# Changing an antibody Fv against a DUF2283 protein

The target is a DUF2283 domain-containing protein from a Dehalococcoidia bacterium.

Target sequence: MKLEYDRKADAIYIYLSDAPYSYGRDLDKERRIDYAEDDTPIGVELLCVSEGLITDGLPNRAEIEQALSDRGIKIFA

Starting Fv, with each chain numbered sequentially: VH: EVQLQQSGGELAKPGASVKMSCKSSGYEFRSWHAHWAKQAAGAGLEWIGYIIFYYGKKAYNAAFKGKATLAADKSSSTAYMAAAALTSEDSAVYYCARQHLNRIEYWGQGTTLTVSS VL: DVLMTQAPLTLPVSLGDQASISCRSSQALQDEDGNELLEWYLQKPGQSPALLIYKASNRDSGVPDRFSGSGSGTDFTLKISRVEAEDLGVYYCFQSLGDPETFGGGTKLEIK

Structure prediction before any mutation:
């Protein structure tokens, strides 16, 4: 799972699919899911990373949590 | 697809101010940076600064502090650069560019500023 | 400031030649994640800059595989295995680790 961390923006982007972007949907102020035209999740944008992340409602949640944990990124229970 | 449209070219007199715009179209990443760069005729690229839309955080090249002011309007996905106390040395093409993560992938077409002598 | 020094300033080539452009930084460009925050841009005559390489060695989407980036720390290289007419222009390296962020002075790739 490809993950990019922009430390200056305190933001993470997680790539789920190579499909072309069609639209995005905000779960809240800090979490956005991007979708292809067929509603396949293609990416996740996570903000305020240094304050800790909430993974509830994210696609591929278990894999995302593993990738974040492998990098020592704080996740709330 | 992300596209950047910059405002039209400017002709200004010495001592005036100018405000340029850079509108991003496509979907909104809230963590992106709007960068600005200057290129005088026959010269290389010179980084002016950036603004991060979500946080409002700015960074400037020291050479442009007091000359350039960066701003962003989140509701219109538009970045602005204002330049004050213009001289002929400010004549250049000014580019905006959009960074997501660790790459500046999208560049505007440039805005030509000509300061008369 | 992080000083970015490119060499050569002008690189005359024949079409089909290999070209090699050097970029040297005054400080290491590696971030906390081990990424080299070094980018390469091409500005073709009359055009805006376009991204070629990010993180020192990753080609941007649509960039031909004749372009390759390498290097780490303070020494970076862009190679073009077979120069084509569409490759002519000015190449810039750029670092985004430091504050301010800085461009190299440019290398003009031109026909002999």
């Amino acid at each position: 799972m490809k993950l990019e961390y922009d430390r200056k923006a305190d933001a993470i982007y997680i790539y789920l699919s190579d499909a072309p972007y069609s639209y995005g949907r905000d779960l809240d102020k800090e979490r956005r899911i991007d979708y292809a035209e067929d509603d396949t999740p293609i990416g996740v944008e996570l903000l305020c990373v240094s304050e800790g992340l909430i993974t509830d409602g994210l696609p591929n949640r278990a894999e995302i949590e593993q990738a974040l944990s492998d990098r020592g990124i704080k996740i709330f229970a | 697809e992300v596209q950047l449209q910059q405002s039209g070219g400017e002709l200004a007199k010495p001592g005036a101010s100018v405000k340029m715009s850079c509108k991003s179209s496509g979907y909104e990443f809230r963590s992106w940076h709007a960068h600005w760069a200057k290129q005088a005729a026959g010269a290389g690229l010179e980084w002016i600064g950036y603004i991060i839309f979500y946080y409002g955080k700015k960074a400037y090249n020291a050479a442009f502090k007091g000359k350039a002011t960066l701003a962003a309007d989140k509701s219109s996905s538009t970045a602005y650069m204002a330049a004050a106390a213009l001289t002929s040395e400010d004549s250049a093409v000014y580019y905006c560019a959009r960074q997501h993560l660790n790459r500046i992938e999208y560049w505007g077409q440039g805005t030509t500023l000509t300061v008369s002598s | 400031d992080v000083l970015m020094t490119q060499a050569p300033l002008t690189l005359p080539v024949s079409l089909g030649d290999q070209a090699s452009i050097s970029c040297r930084s005054s400080q290491a460009l590696q971030d906390e994640d081990g990424n080299e925050l070094l980018e390469w841009y091409l500005q073709k005559p009359g055009q805006s800059p376009a991204l070629l390489i990010y993180k020192a060695s990753n080609r941007d989407s649509g960039v031909p595989d004749r372009f390759s980036g390498s290097g780490s720390g303070t020494d970076f290289t862009l190679k073009i295995s077979r120069v084509e007419a569409e490759d002519l222009g000015v190449y810039y390296c750029f670092q985004s680790l430091g504050d301010p962020e800085t461009f190299g002075g440019g290398t003009k790739l031109e026909i002999k």

All structures here are modelled, and every effect on binding is predicted from those models rather than measured.

## Light Y54->T

Problem: What does shrinking framework residue light Y54 to threonine do to the starting design?

Solution: The change is predicted to be tolerated. Neither side chain holds a lasting contact with the target, and a new backbone hydrogen bond from heavy R30 to target E45 makes no evident difference. The starting design remains the template, meaning the best design so far, on which each mutant is built.

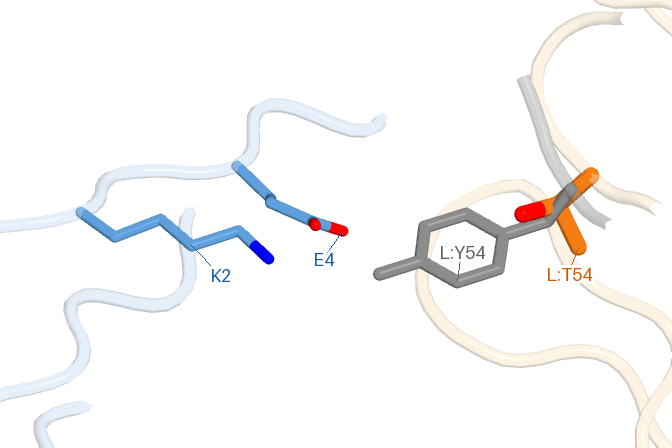
Light Y54->T near target K2 and E4, with the old side chain gray, the new one orange and target residues blue. Each close-up shows one of several predicted models, with close polar atoms joined by dashes; only those that persist from model to model count as bonds in the text.

## Heavy Y27->W / light K55->V

Problem: How does a larger ring in CDR-H1 combine with a valine in CDR-L2?

Solution: Predicted affinity is about the same, so the template stays. Heavy W27 keeps the tyrosine's packing on target Y21, reaches Y13 and hydrogen-bonds to D34. Light V55 gives up the lysine's salt bridge with target E4. The two effects may cancel, or both may be small.

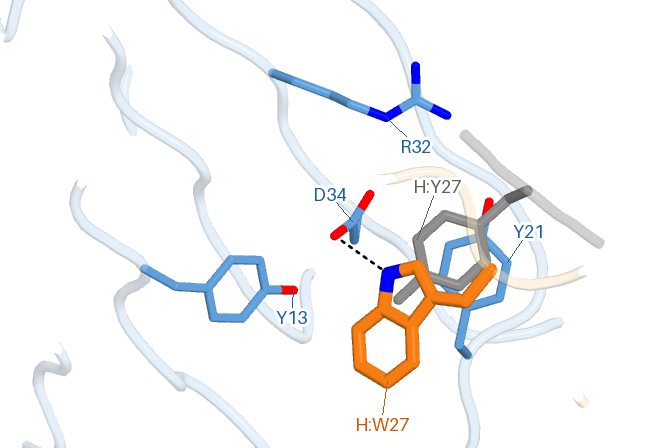
Heavy Y27->W with target Y13, Y21, R32 and D34.

## Heavy F29->D / light D33->N

Problem: What happens when CDR-H1 gains an acid and CDR-L1 loses one?

Solution: The result is a large predicted loss, and the mutant is dropped. In the template, heavy F29 packs on target Y13 and light D33 pairs with target R7. The mutant cannot be placed reliably on the target, so its contacts are unknown. An aspartate may be unwelcome near target D34 and E45, but this pair cannot show which change is responsible.

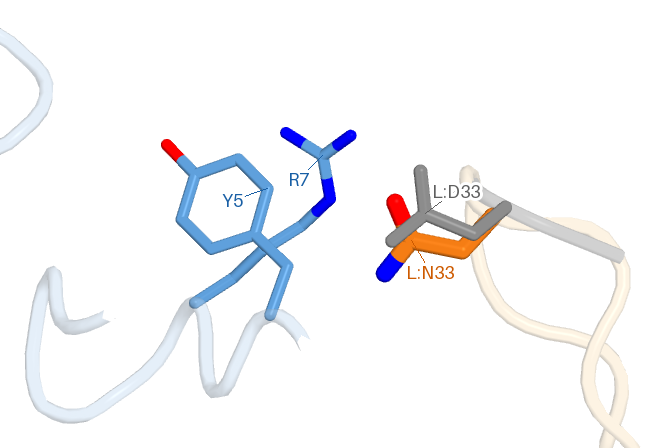
Light D33->N beside target Y5 and R7, with the mutant laid onto the template's pose.

## Heavy F29->M

Problem: Can methionine stand in for this CDR-H1 phenylalanine?

Solution: It can, with no predicted gain or loss. Heavy M29 lies against target Y13 as the ring does, suggesting that a flexible nonpolar chain serves equally well. The template keeps F29.

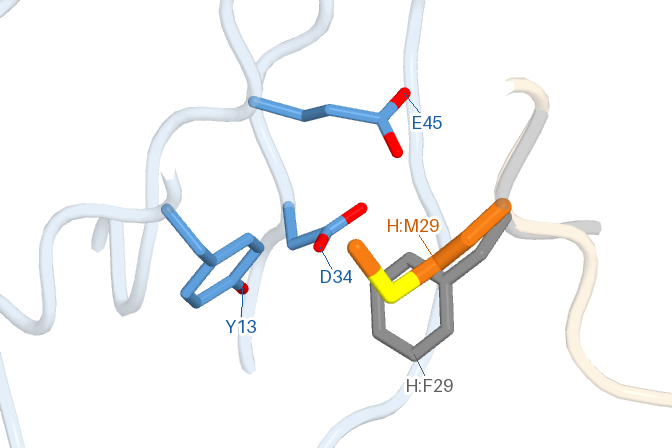
Heavy F29->M with target Y13, D34 and E45.

## Heavy H100->W

Problem: What follows from enlarging this CDR-H3 histidine to tryptophan?

Solution: The change is predicted to stabilize the complex. Heavy H100 only grazes target Y13, whereas W100 packs against it, probably because the broader indole spans the gap. Heavy Y54 also comes to rest on target K29. This mutant becomes the template.

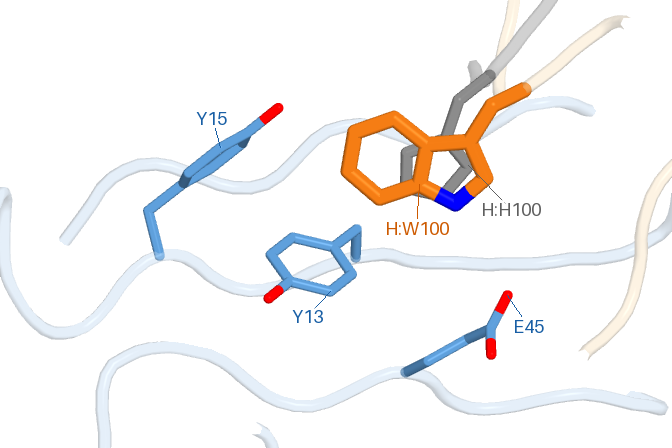
Heavy H100->W with target Y13, Y15 and E45.

## Heavy S31->A / Y55->P

Problem: How does the design fare without these hydroxyl-bearing residues in CDR-H1 and CDR-H2?

Solution: Both changes together are predicted to be tolerated. Heavy A31 loses the serine's hydrogen bond to target E45. Heavy Y55 bonds to the backbone of target A9, D10 and C48 and packs on A9 and C48, while P55 merely brushes C48. Heavy Y54 gains packing on target E30, but the contacts do not explain why so much can go at so little cost. The template is unchanged.

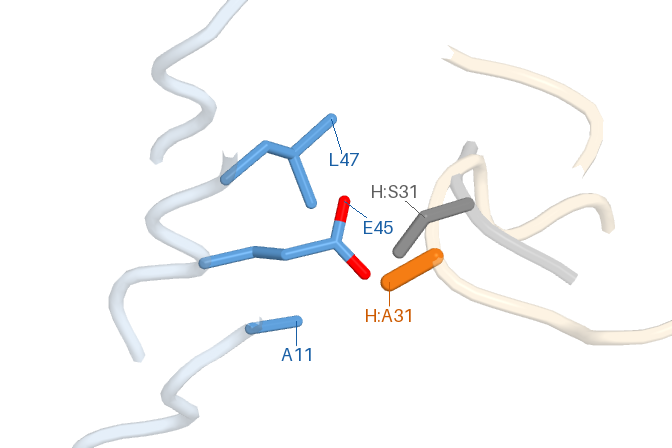
Heavy S31->A with target A11, E45 and L47.

## Heavy Y27->L

Problem: Does it matter whether this CDR-H1 position is aromatic?

Solution: Predicted affinity holds level with leucine. Heavy L27 packs on target Y21 just as tyrosine does, so a sizeable hydrophobic surface seems sufficient. Y27 stays in the template.

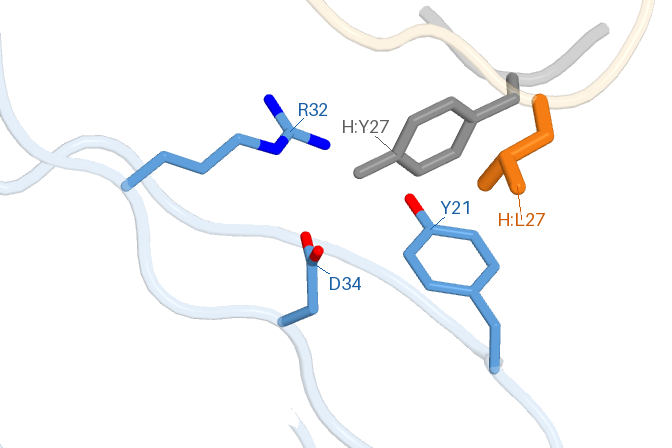
Heavy Y27->L with target Y21, R32 and D34.

## Light L97->Y

Problem: What does a tyrosine do at this CDR-L3 position?

Solution: The change is predicted to be neutral and is not kept. Both residues hydrogen-bond to target K8 through their backbone, which probably makes the side chain secondary. Heavy Y54 loses its packing on target K29 without evident cost.

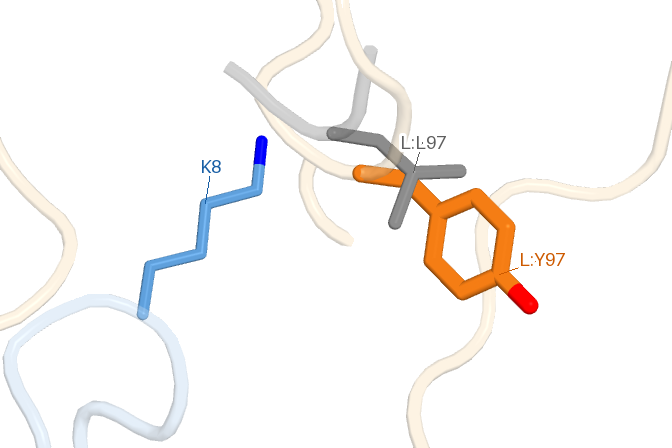
Light L97->Y beside target K8.

## Light G98->S

Problem: How does the neighboring CDR-L3 glycine respond to gaining a side chain?

Solution: Serine is predicted to be tolerated. The glycine's backbone hydrogen bond to target K8 fades to a faint contact, and heavy Y54 again leaves target K29. Neither interaction appears essential, and the template stays as it is.

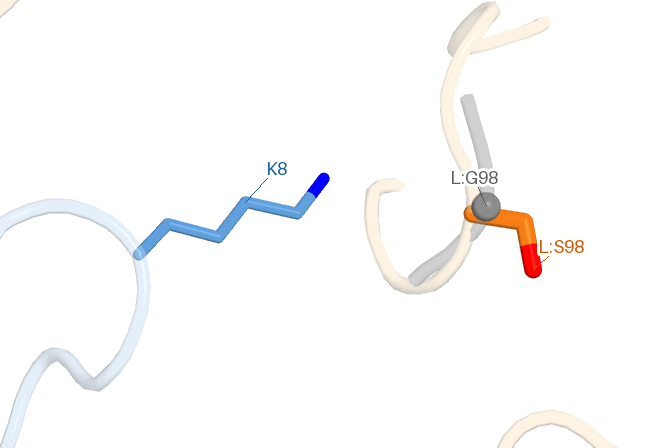
Light G98->S beside target K8.

## Heavy F29->H

Problem: What is the effect of a polar ring at this CDR-H1 position?

Solution: Histidine brings a predicted gain. In the current template, heavy F29 no longer has a persistent target contact. H29 packs on target Y13 and E45 and hydrogen-bonds to D34. The imidazole probably suits this mixed aromatic and acidic patch because it can both pack and donate a hydrogen bond, which phenylalanine and methionine side chains cannot. H29 is carried forward.

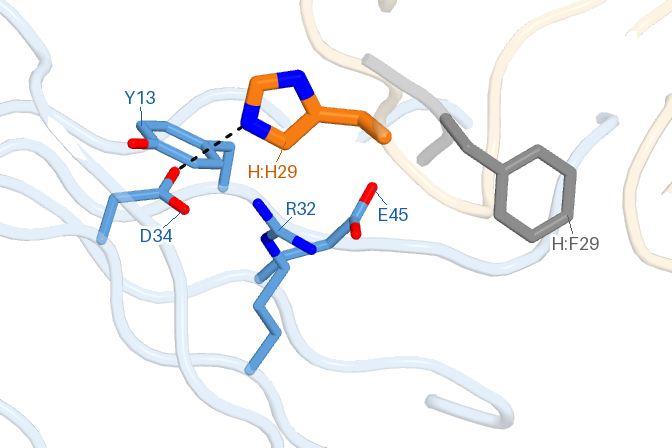
Heavy F29->H with target Y13, R32, D34 and E45, the old binder laid onto the new pose.

## Heavy H33->Y

Problem: How does tyrosine compare with histidine at the end of CDR-H1?

Solution: Predicted affinity is higher. Heavy H33 only skims target D6, K8 and A9 in this template. Y33 packs on D6 and A9 and hydrogen-bonds to D6 and the A9 backbone. Its longer ring and terminal hydroxyl seem to provide the reach this turn of the target calls for. Y33 joins the template.

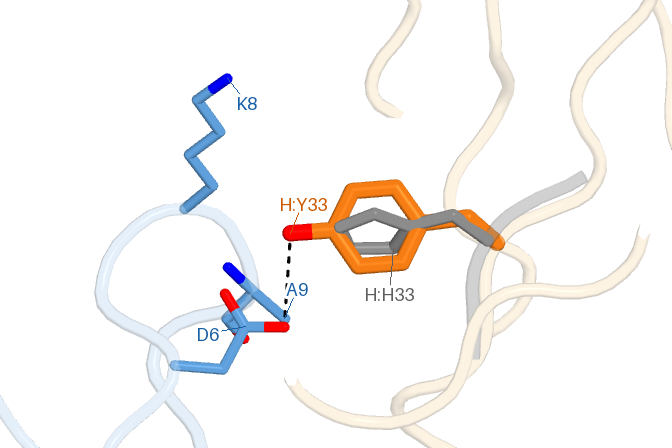
Heavy H33->Y with target D6, K8 and A9.

## Heavy N102->H / light E101->N

Problem: What comes of adding a histidine to CDR-H3 while removing a charge from CDR-L3?

Solution: The pair is predicted to be advantageous. Heavy N102 hardly meets target Y5 and D6, whereas H102 packs on D6 and hydrogen-bonds to E4. Light N101 loses the glutamate's salt bridge with target K8, while light L97 regains a backbone hydrogen bond to that lysine. Neither change is tested alone, so the credit is shared, and both enter the template.

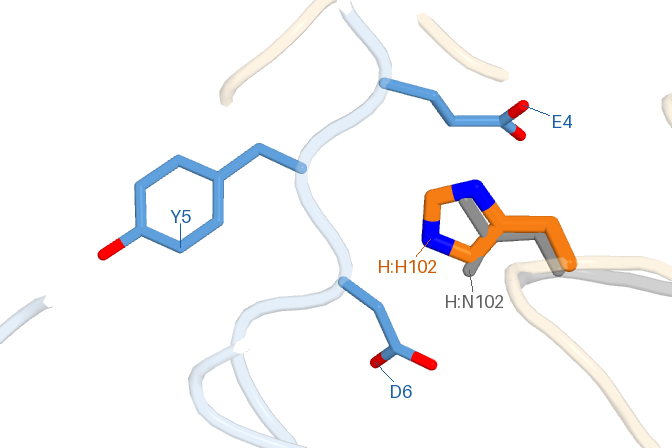
Heavy N102->H with target E4, Y5 and D6.

## Heavy R30->K / F53->P / light E32->P / D60->A

Problem: How do these changes across CDR-H1, H2, L1 and L2 act together?

Solution: The combination is predicted to stabilize the complex and becomes the template. Heavy K30 keeps the arginine's salt bridge with target D26 and its contacts with K29, E45 and L47. It loses a hydrogen bond to the D28 backbone and adds packing on E45. Light P32 still packs on target R7 but gives up the salt bridge. Heavy 53 and light 60 make no stable target contact before or after.

Elsewhere, heavy S31 gains packing on target L47 and heavy Y33 on K8, while heavy Y54 takes over from Y55 against C48. The prolines might favor a well-fitting loop shape, but no single change can be credited.

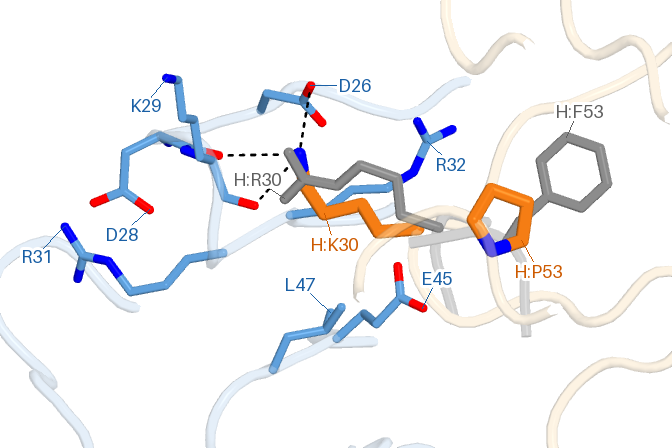
Heavy R30->K / F53->P with target D26, D28, K29, R31, R32, E45 and L47.

## Light D33->N

Problem: What does this CDR-L1 change do on its own?

Solution: Predicted affinity is essentially unchanged, and the template keeps D33. The aspartate forms salt bridges with target R7 and R71. Light N33 instead hydrogen-bonds to R7 and the Y5 backbone and packs on Y5, which may compensate. This points to heavy F29->D as the likelier cause of the earlier large predicted loss, although the template has since changed.

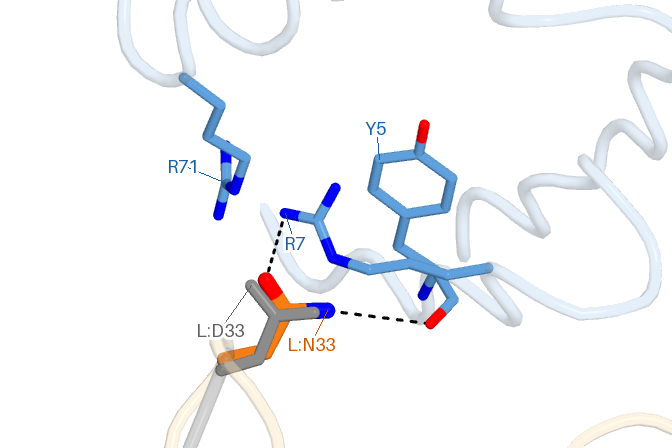
Light D33->N with target Y5, R7 and R71.

## Heavy Y33->N

Problem: Can a short polar side chain do this CDR-H1 tyrosine's job?

Solution: Asparagine is predicted to be damaging, so Y33 stays. Heavy N33 loses the hydrogen bond to target D6 and the packing on D6, K8 and A9, keeping only a glancing contact with A9. Other heavy-chain contacts vanish too: H29 with target D34, I52 with A9, and K57 with the K8 backbone. As with histidine, polarity without tyrosine's reach seems insufficient.

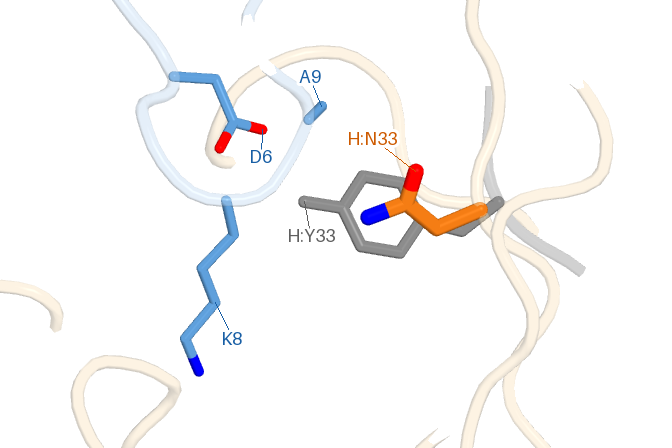
Heavy Y33->N with target D6, K8 and A9.

## Light G98->T

Problem: What does a branched side chain do at this CDR-L3 position?

Solution: There is no predicted gain or loss, and the template stands. Glycine and threonine both sit at the fringe of target K8. Heavy Y33 loses its packing on K8, and heavy R103 its bonds to target E4 and Y15; the contacts do not show why this costs so little.

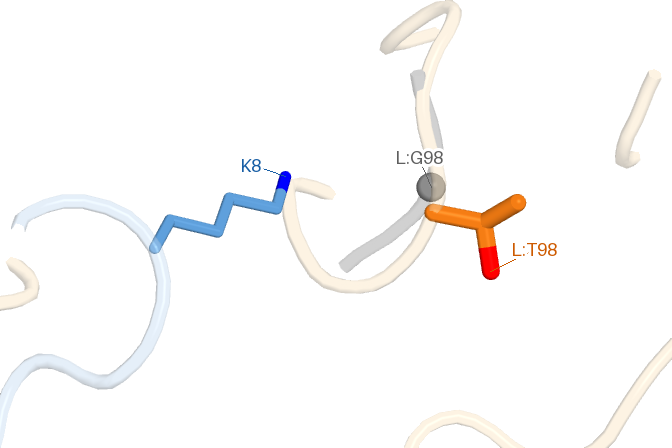
Light G98->T beside target K8.

## Light G98->N

Problem: How does an amide fare at the same position?

Solution: It too is predicted to be tolerated, and is not adopted. Light N98 makes only marginal contact with target K8. With serine, threonine and asparagine all matching glycine, this position seems to contribute little.

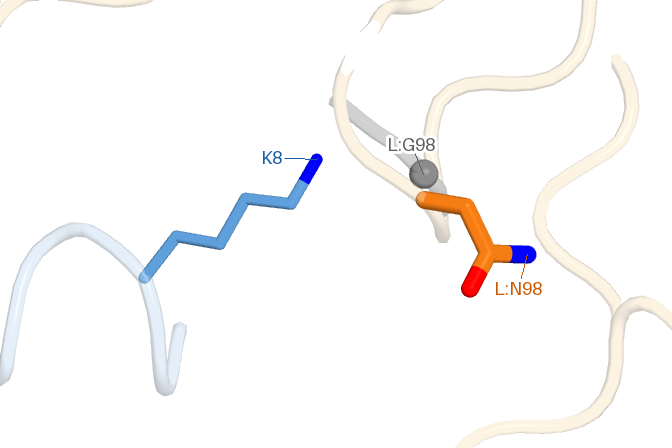
Light G98->N beside target K8.

## The final template

The best design carries heavy F29->H / R30->K / H33->Y / F53->P / H100->W / N102->H and light E32->P / D60->A / E101->N. Its interface is modelled with confidence, and its predicted affinity is far higher than that of the starting design.

Final sequence: VH: EVQLQQSGGELAKPGASVKMSCKSSGYEHKSWYAHWAKQAAGAGLEWIGYIIPYYGKKAYNAAFKGKATLAADKSSSTAYMAAAALTSEDSAVYYCARQWLHRIEYWGQGTTLTVSS VL: DVLMTQAPLTLPVSLGDQASISCRSSQALQDPDGNELLEWYLQKPGQSPALLIYKASNRASGVPDRFSGSGSGTDFTLKISRVEAEDLGVYYCFQSLGDPNTFGGGTKLEIK

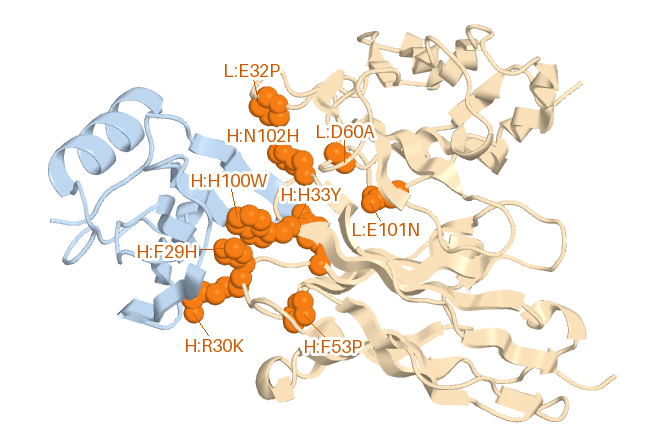
The whole final complex, with the target pale blue, the binder pale orange and side chains that differ from the start as orange spheres.

## What this target wants from a binder

The predictions favor heavy-chain rings that both pack and hydrogen-bond. The clearest cases are tryptophan at heavy 100 against target Y13 and E45, histidine at heavy 29 against target D34 and E45, and tyrosine at heavy 33 against target D6, K8 and A9. Histidine at heavy 102, on target D6, is favored too, though tested only with a second change.

Around this core, the models place heavy K30 against target D26 and K29, and heavy Y54 on target L47 and C48. Heavy R103 and light K55 meet target E4, while light D33 and D99 face target R7 and K8, respectively. The light-chain salt bridges tested appear replaceable, and heavy 27 and light 54, 97 and 98 accept the alternatives tried without predicted gain.

The predictions argue against a short side chain at heavy 33 and, less certainly, an acid at heavy 29, where the target already presents carboxylates.